Target, a nonstructural protein or one domain of it: MKVCYYSIKDNVSGHFGPLVSAINDDVAKREIRSLVSLPDSPFSKYPADYDLYYLGELNDETGTFESDVSFICSLVTVKPLEVIKFEKSDVSDTVQQ

Starting design, an 87-residue minibinder: SIKTIRDLARAAVRGRVPEEYREPVARALRKLAAREKDEKDRQRLRGGARLVRKGLRPHEESLILVYERLKAFKSIGELVAFAAAPQ

Modelled complex:
């Protein structure tokens, strides 16, 4: 089995953050979406400064790591969308009160 | 069926590249990535190559670049020759 590794790059500093493991890109995006949802993190405050990268795969049978750095997405695009269409008019009227 | 470079480029951005073209397309994208001056575009093409090799669709932010770079070949034959050439 192969384990994939990812990192968030801070484009202001140019530094990659700690490794994050996931079985595939979609799981990695889900984990990052959780981080972007935290209101006190720089990821929620300045998502445009951060990019998600794939770094490579670890083969858990041979212990080998296949490095292959590549861009996945800006953290702007993994931010949870506002649910403005869900319960649209009712919610909108309530909120304005 | 895939007959033109346009068909192949469309297949790539839909994650539907036939098995026989996956490695040639992926190798072409990696060689094109090496020519990109912009680091993010280089990494977008590398990501496209990784996913195409697995028969998967590139990530949304990479689709236009992958499509335009693949479509720039004059033919599938040209792409295959480019992919096969020594670096």
């Amino acid at each position: 089995m192969k384990v994939c590794y990812y990192s968030i790059k801070d484009n202001v500093s140019g530094h990659f953050g700690p490794l994050v493991s996931a079985i595939n890109d979609d799981v990695a995006k889900r984990e990052i979406r959780s981080l972007v949802s935290l209101p006190d993190s720089p990821f929620s405050k300045y998502p445009a400064d951060y990019d998600l990268y794939y770094l490579g795969e670890l083969n858990d049978e041979t212990g080998t790591f296949e490095s292959d750095v590549s861009f996945i997405c800006s953290l702007v695009t993994v931010k949870p969308l506002e649910v403005i269409k869900f319960e649209k008019s009712d919610v909108s009227d309530t909120v304005q009160q | 069926s895939i007959k033109t470079i346009r068909d192949l480029a469309r297949a790539a951005v839909r994650g539907r590249v036939p098995e026989e073209y996956r490695e040639p397309v992926a190798r072409a994208l990696r060689k094109l990535a090496a020519r990109e001056k912009d680091e993010k575009d280089r990494q977008r093409l590398r990501g496209g190559a990784r996913l195409v090799r697995k028969g998967l669709r590139p990530h949304e932010e990479s689709l236009i670049l992958v499509y335009e770079r693949l479509k720039a070949f004059k033919s599938i034959g040209e792409l295959v020759a480019f992919a096969a050439a020594p670096q």

The site centres on a strand of the target running from Ser70 to Ser74, with Asp68 and Val69 in the loop before it and Thr77 in the loop after. Nearby strands contribute Lys9, Asp51, Tyr53 and Tyr54, and a helix supplies Asp25 and Lys29. The binder meets this surface with its third helix, the following loop and its fourth helix. All structures and binding effects described here are inferred by computation, and none has been observed experimentally.

After p.Glu39Met/p.Gln43Leu, two swaps in the binder's third helix, the design is predicted to show a large loss in affinity relative to the start. Glu39 has no steady contact here, but Gln43 lies against the target's Tyr53, Val69, Ser70 and Phe71, and its backbone forms a hydrogen bond with that of Phe71. The variant cannot be placed reliably on the target. A branched leucine may fit poorly where the two backbones come so close, though the methionine could also be responsible.

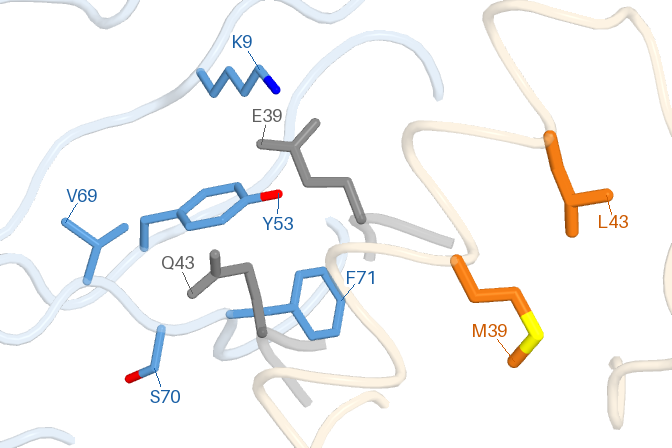
The swaps p.Glu39Met/p.Gln43Leu are laid onto the earlier pose near target Lys9, Tyr53, Val69, Ser70 and Phe71, with old side chains in gray, new ones in orange and target residues in blue. These views use one predicted model apiece and draw its polar contacts as dashes; a bond that most other predictions lack is treated as absent in the text.

For p.Asp38Asn, the computed verdict is neutral for binding. This binder loop residue makes no lasting contact with the target as either aspartate or asparagine, so removing its charge seems to matter little. The starting design is kept.

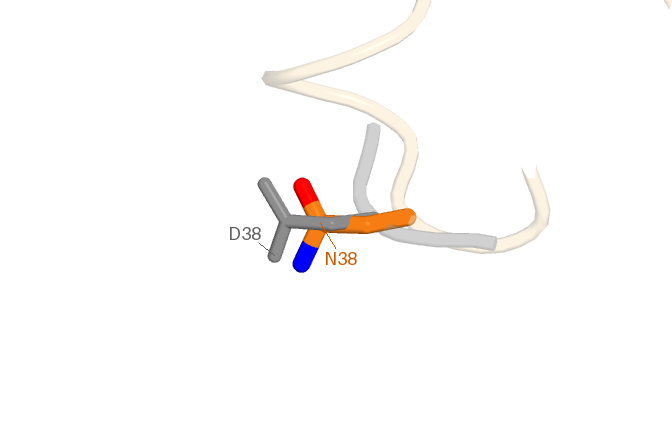
The swap p.Asp38Asn is shown with no target residue close enough to draw.

Given p.Arg46His/p.Arg50Ile, the model expects greatly diminished binding. The two arginines sit one turn apart on the binder's third helix. Arg46 forms a salt bridge with the target's Asp68 and a hydrogen bond to the backbone of Val69, while Arg50 pairs with Asp25 and rests against Tyr54. Histidine is shorter and mostly uncharged, and isoleucine is nonpolar. Losing both salt bridges could explain why no dependable complex emerges, but the two effects cannot be separated.

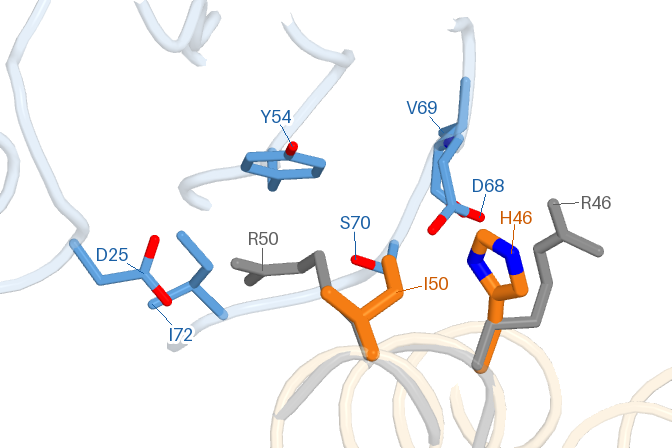
The swaps p.Arg46His/p.Arg50Ile are laid onto the earlier pose near target Asp25, Tyr54, Asp68 and Val69.

Were the binder to take on p.His59Asp, the predicted result would be a severe loss of binding. From the loop between the third and fourth helices, His59 forms hydrogen bonds with the target's Asp25 and Lys29 and lies against Asp25 and Ile72. With aspartate, the binder's position becomes uncertain. The swap removes a ring that combines hydrogen bonding with flat packing, and it probably adds repulsion from Asp25.

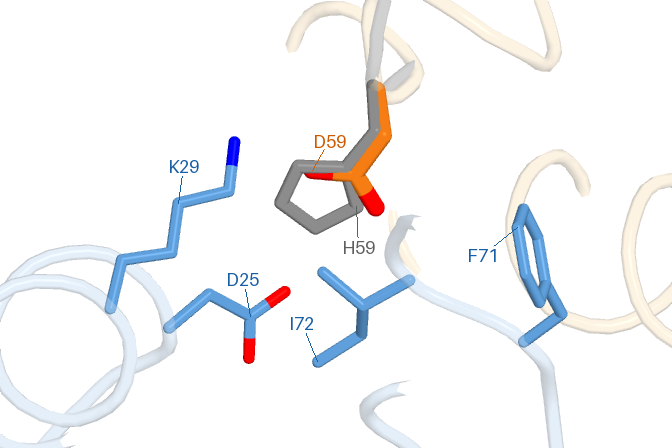
The swap p.His59Asp is laid onto the earlier pose among target Asp25, Lys29, Phe71 and Ile72.

After p.Arg50Val/p.His59Lys, predicted affinity falls far below that of the best design so far. Both binder residues that engage the target's Asp25 are replaced, and no trustworthy pose remains. Valine cannot form the salt bridge of Arg50. Lysine might pair with Asp25 in principle, but it lacks the histidine ring and would bring a positive charge near the target's Lys29. Either swap could account for the loss.

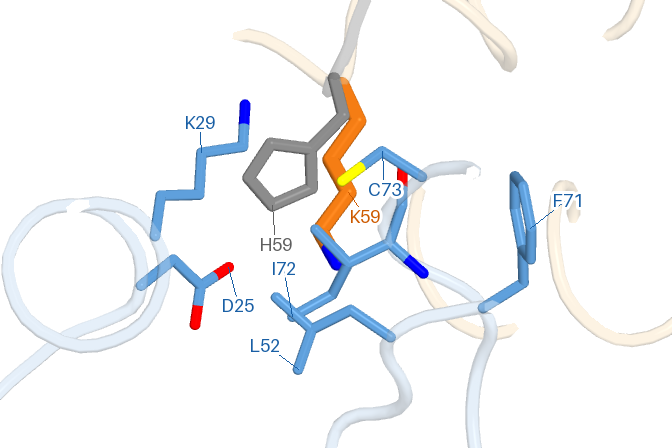
The swap p.His59Lys is laid onto the earlier pose near target Asp25, Lys29 and Ile72.

The swap p.Arg44Ser is modelled as neutral for binding. In the binder's third helix, Arg44 leans on the ring of the target's Phe71, which the short serine only grazes. The arginine's contact therefore appears to bring little net benefit in this design. With no gain, the serine is not carried forward.

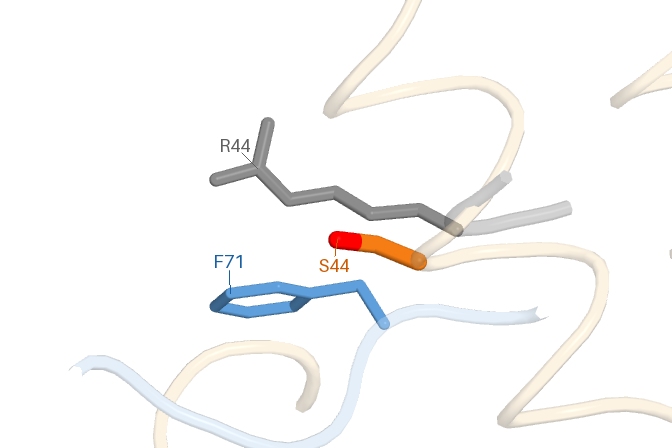
The swap p.Arg44Ser is shown beside target Phe71.

Given p.Lys40Pro/p.His59Gln, the model expects much weaker binding. The binder's Lys40 makes a salt bridge with the target's Asp51 and lies against Phe71. Proline gives up the charge and may disturb the third helix, while glutamine at position 59 can form hydrogen bonds but has no ring to set against Ile72. The modelled complex is too uncertain to show which change matters more.

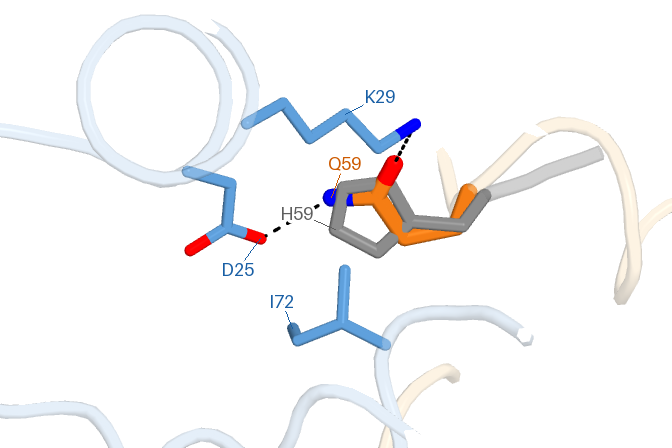
The swap p.His59Gln is shown near target Asp25, Lys29 and Ile72.

Were the binder to adopt p.Arg50Met/p.Leu51Phe, a steep drop in binding would be expected. Methionine keeps much of the length of Arg50 but has no charge to offer the target's Asp25. Next along the helix, Leu51 only brushes Asp25, and a larger phenylalanine could crowd that spot. The variant finds no convincing placement, so both explanations remain possible.

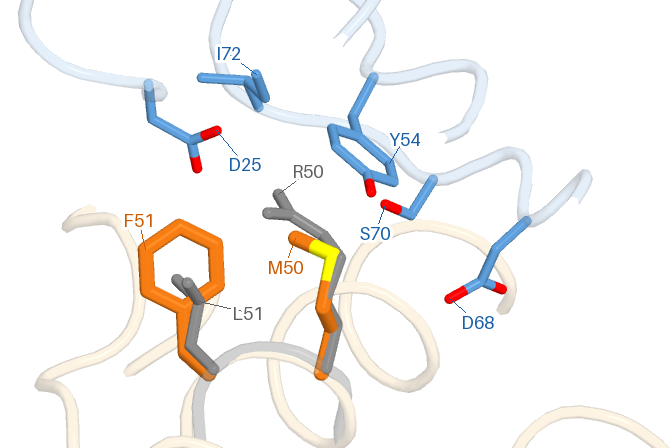
The swaps p.Arg50Met/p.Leu51Phe are laid onto the earlier pose near target Asp25, Tyr54, Ser70 and Ile72.

After p.Gly47Thr, the binder is predicted to lose much of its affinity. Gly47, in the third helix, makes only glancing contact with the target's Ser70, yet threonine leaves the design without a reliable pose. The likely reason is space: the helix passes close to the target strand here, and a branched side chain could push them apart. A residue can matter for the room it leaves.

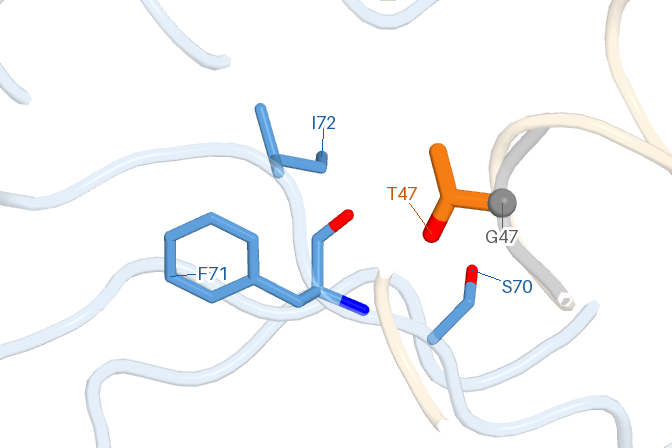
The swap p.Gly47Thr is laid onto the earlier pose beside target Ser70, Phe71 and Ile72.

For p.Arg50Met/p.Glu61Gln, the computed verdict is strongly destabilizing for binding. In the binder's fourth helix, Glu61 sits against the target's Phe71, Cys73 and Thr77, and forms hydrogen bonds with Thr77 and the backbone of Ser74. Glutamine has a similar shape but is a weaker hydrogen-bond acceptor. The binder again cannot be positioned with confidence, but since the Arg50 salt bridge to Asp25 is also removed, the glutamine's own effect is unknown.

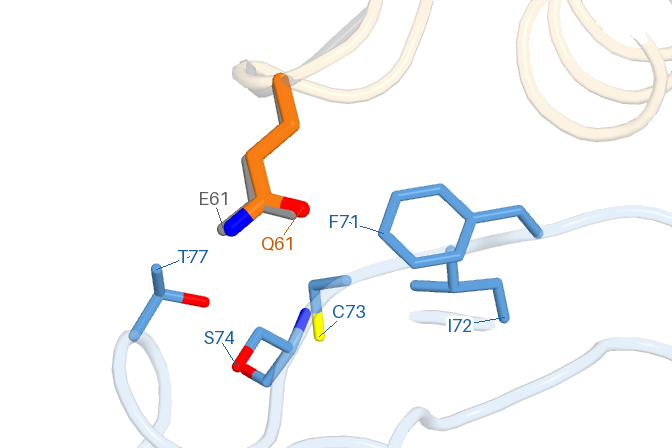
The swap p.Glu61Gln is laid onto the earlier pose near target Phe71, Cys73, Ser74 and Thr77.

Given p.Gln43Gly, the model expects improved binding. The binder gives up the glutamine's packing against the target's Tyr53, Val69, Ser70 and Phe71, but keeps the backbone hydrogen bond to Phe71. Removing the side chain may let the helix settle more comfortably against the strand, which would also fit the poor showing of the leucine-containing variant. This becomes the best design so far, and Gly43 is carried forward.

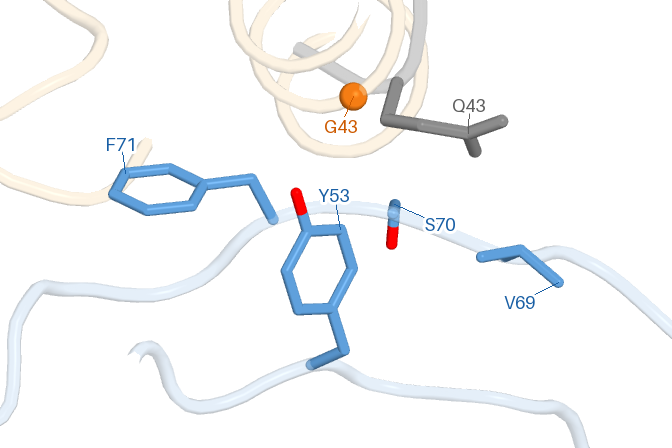
The swap p.Gln43Gly is shown with target Tyr53, Val69, Ser70 and Phe71.

Were this design to take on p.Arg44Leu, the predicted result would be a large loss of binding. Leucine lies against the target's Phe71 just as arginine does, but the binder's Lys40, one turn away, loses its salt bridge with Asp51. Perhaps the branched side chain shifts the local packing enough to break that pair, a problem the small serine would avoid.

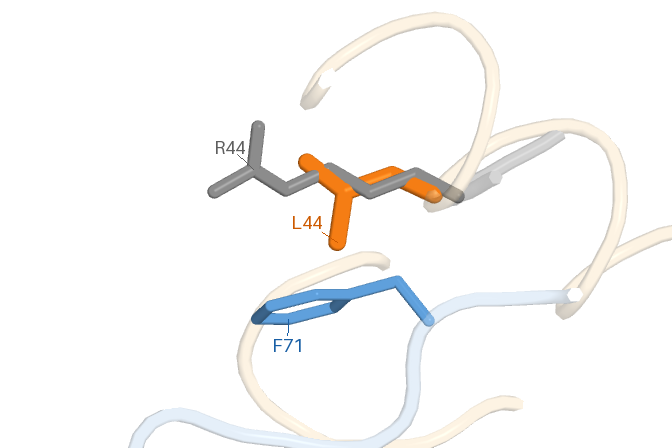
The swap p.Arg44Leu is shown next to target Phe71.

After p.Arg44Lys, the binder is predicted to gain affinity over the best design so far. Both residues rest on the target's Phe71, so the contacts do not explain the gain. Lysine is unbranched and has a smaller charged tip than arginine, which may make it easier to accommodate beside the ring. Lys44 joins Gly43 in the best design so far.

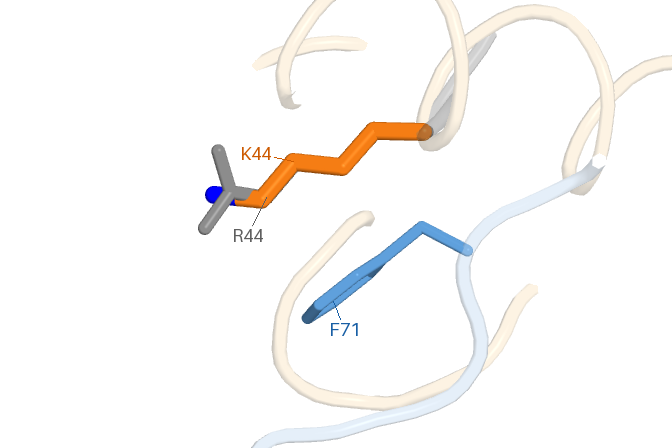
The swap p.Arg44Lys is shown against target Phe71.

The swap p.Arg46Lys is computed to be strongly destabilizing for binding. In the current design, the binder's Arg46 pairs with the target's Asp68, forms a hydrogen bond to the Val69 backbone and lies against Ser70. Lysine preserves the charge, yet yields no dependable pose. Arginine's broad guanidinium group can serve several partners at once, which a single amino group probably cannot match here.

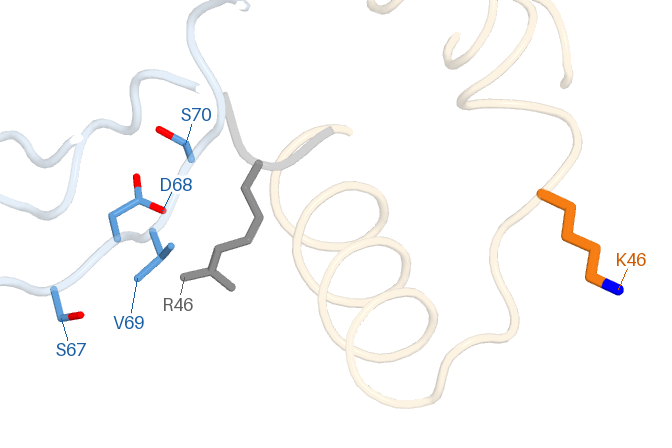
The swap p.Arg46Lys is laid onto the earlier pose near target Ser67, Asp68, Val69 and Ser70.

Given p.Lys54Asn, the model expects essentially unaltered binding. Lys54, in the binder's third helix, pairs with the target's Glu57 in the starting model but now sits near the like-charged Lys2. Asparagine makes no steady contact. Removing the possible repulsion brings no clear benefit, which suggests a loosely engaged position, and Lys54 stays.

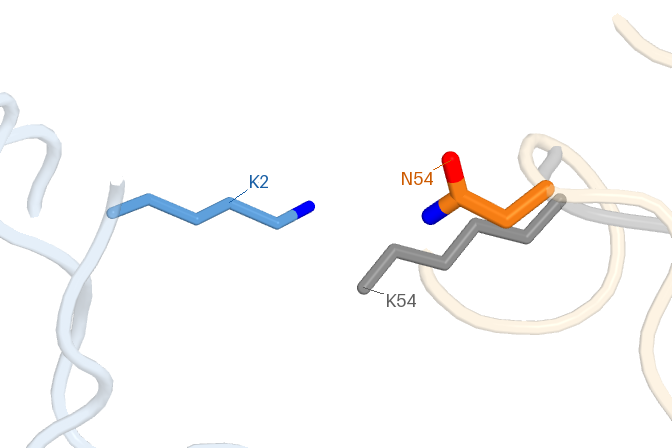
The swap p.Lys54Asn is shown near target Lys2.

Were the binder to take on p.Lys31Gln/p.Glu39Asp, the predicted result would be an improvement in binding. Position 31, in the second helix, has no steady target contact before or after. Glu39 by now forms a salt bridge with the target's Lys9, whereas the shorter aspartate only skims Lys9 and Tyr53. These contacts do not account for the gain, and neither swap can be credited alone. Both are carried forward.

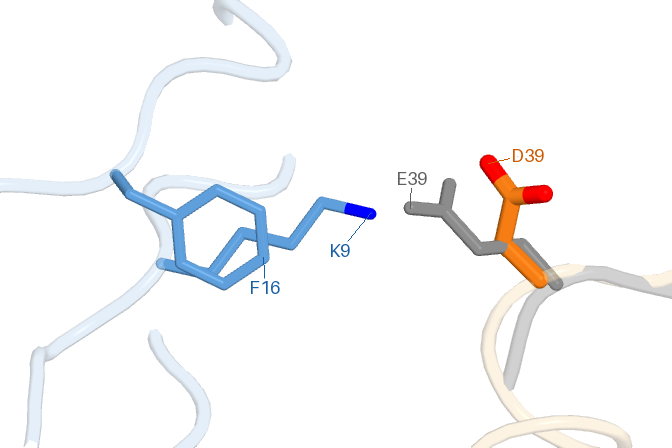
The swap p.Glu39Asp is shown near target Lys9 and Phe16.

After p.Lys44Arg/p.Arg46Lys, predicted affinity drops far below that of the best design so far. The binder's restored Arg44 still lies against the target's Phe71. Lys46 keeps the hydrogen bond to the Val69 backbone but loses the Asp68 salt bridge and the packing on Ser70, and the binder's Arg50 loses its hydrogen bond to Ser70 as well. Lysine at 46 is the likelier main cause, given its earlier effect alone, though undoing Lys44 may contribute. Neither swap is kept.

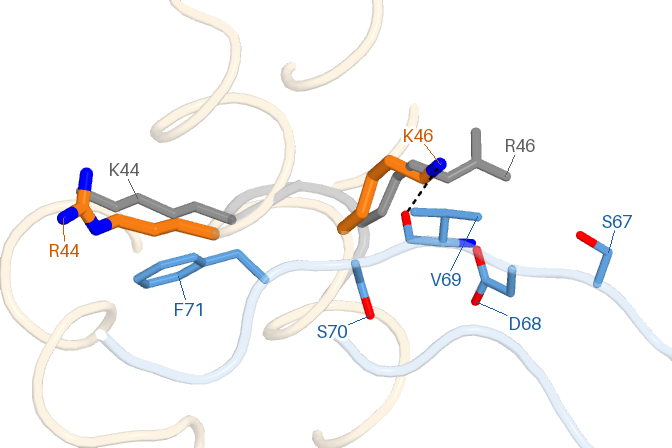
The swaps p.Lys44Arg/p.Arg46Lys are shown with target Asp68, Val69, Ser70 and Phe71.

The best design overall carries p.Lys31Gln/p.Glu39Asp/p.Gln43Gly/p.Arg44Lys. It is predicted to bind far better than the start, and its interface is modelled with confidence.

Its sequence: SIKTIRDLARAAVRGRVPEEYREPVARALRQLAAREKDDKDRGKLRGGARLVRKGLRPHEESLILVYERLKAFKSIGELVAFAAAPQ

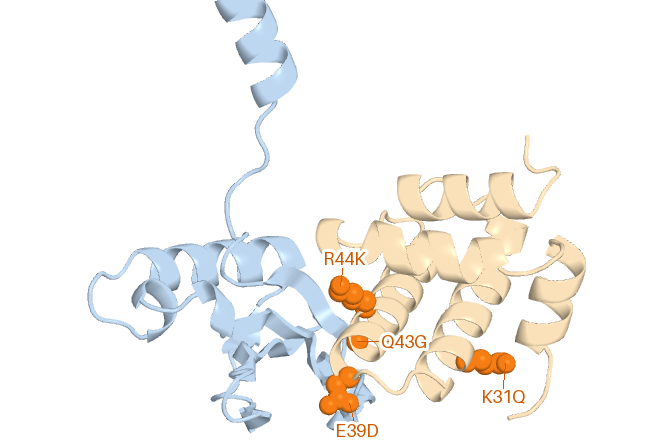
The whole final complex is shown with the target in pale blue, the binder in pale orange and the side chains that differ from the start as orange spheres.

Against this target, the predictions favor a helix held close to the Ser70–Phe71 strand and surrounded by well-matched polar side chains. Glycine suits binder positions 43 and 47, with the backbone of 43 bonding to the target's Phe71. Beside that ring, lysine is preferred at 44. Position 46 calls specifically for arginine to engage the target's Asp68, Val69 and Ser70, and the binder's Arg30 also pairs with Asp68 in the final model. Histidine suits position 59, against the target's Asp25 and Ile72.

The predictions also support keeping the binder's Lys40 for the target's Asp51, Arg50 for Asp25, Tyr54 and Ser70, and Glu61 for Ser74 and Thr77, although these three are only ever replaced alongside other swaps. Gln31 and Asp39 are favored as a pair, while positions 38 and 54 each tolerate asparagine. The changes to avoid, by these predictions, are added bulk at 47, leucine at 44, an acid at 59, lysine at 46, and combinations that strip away the positive charges facing the target's aspartates.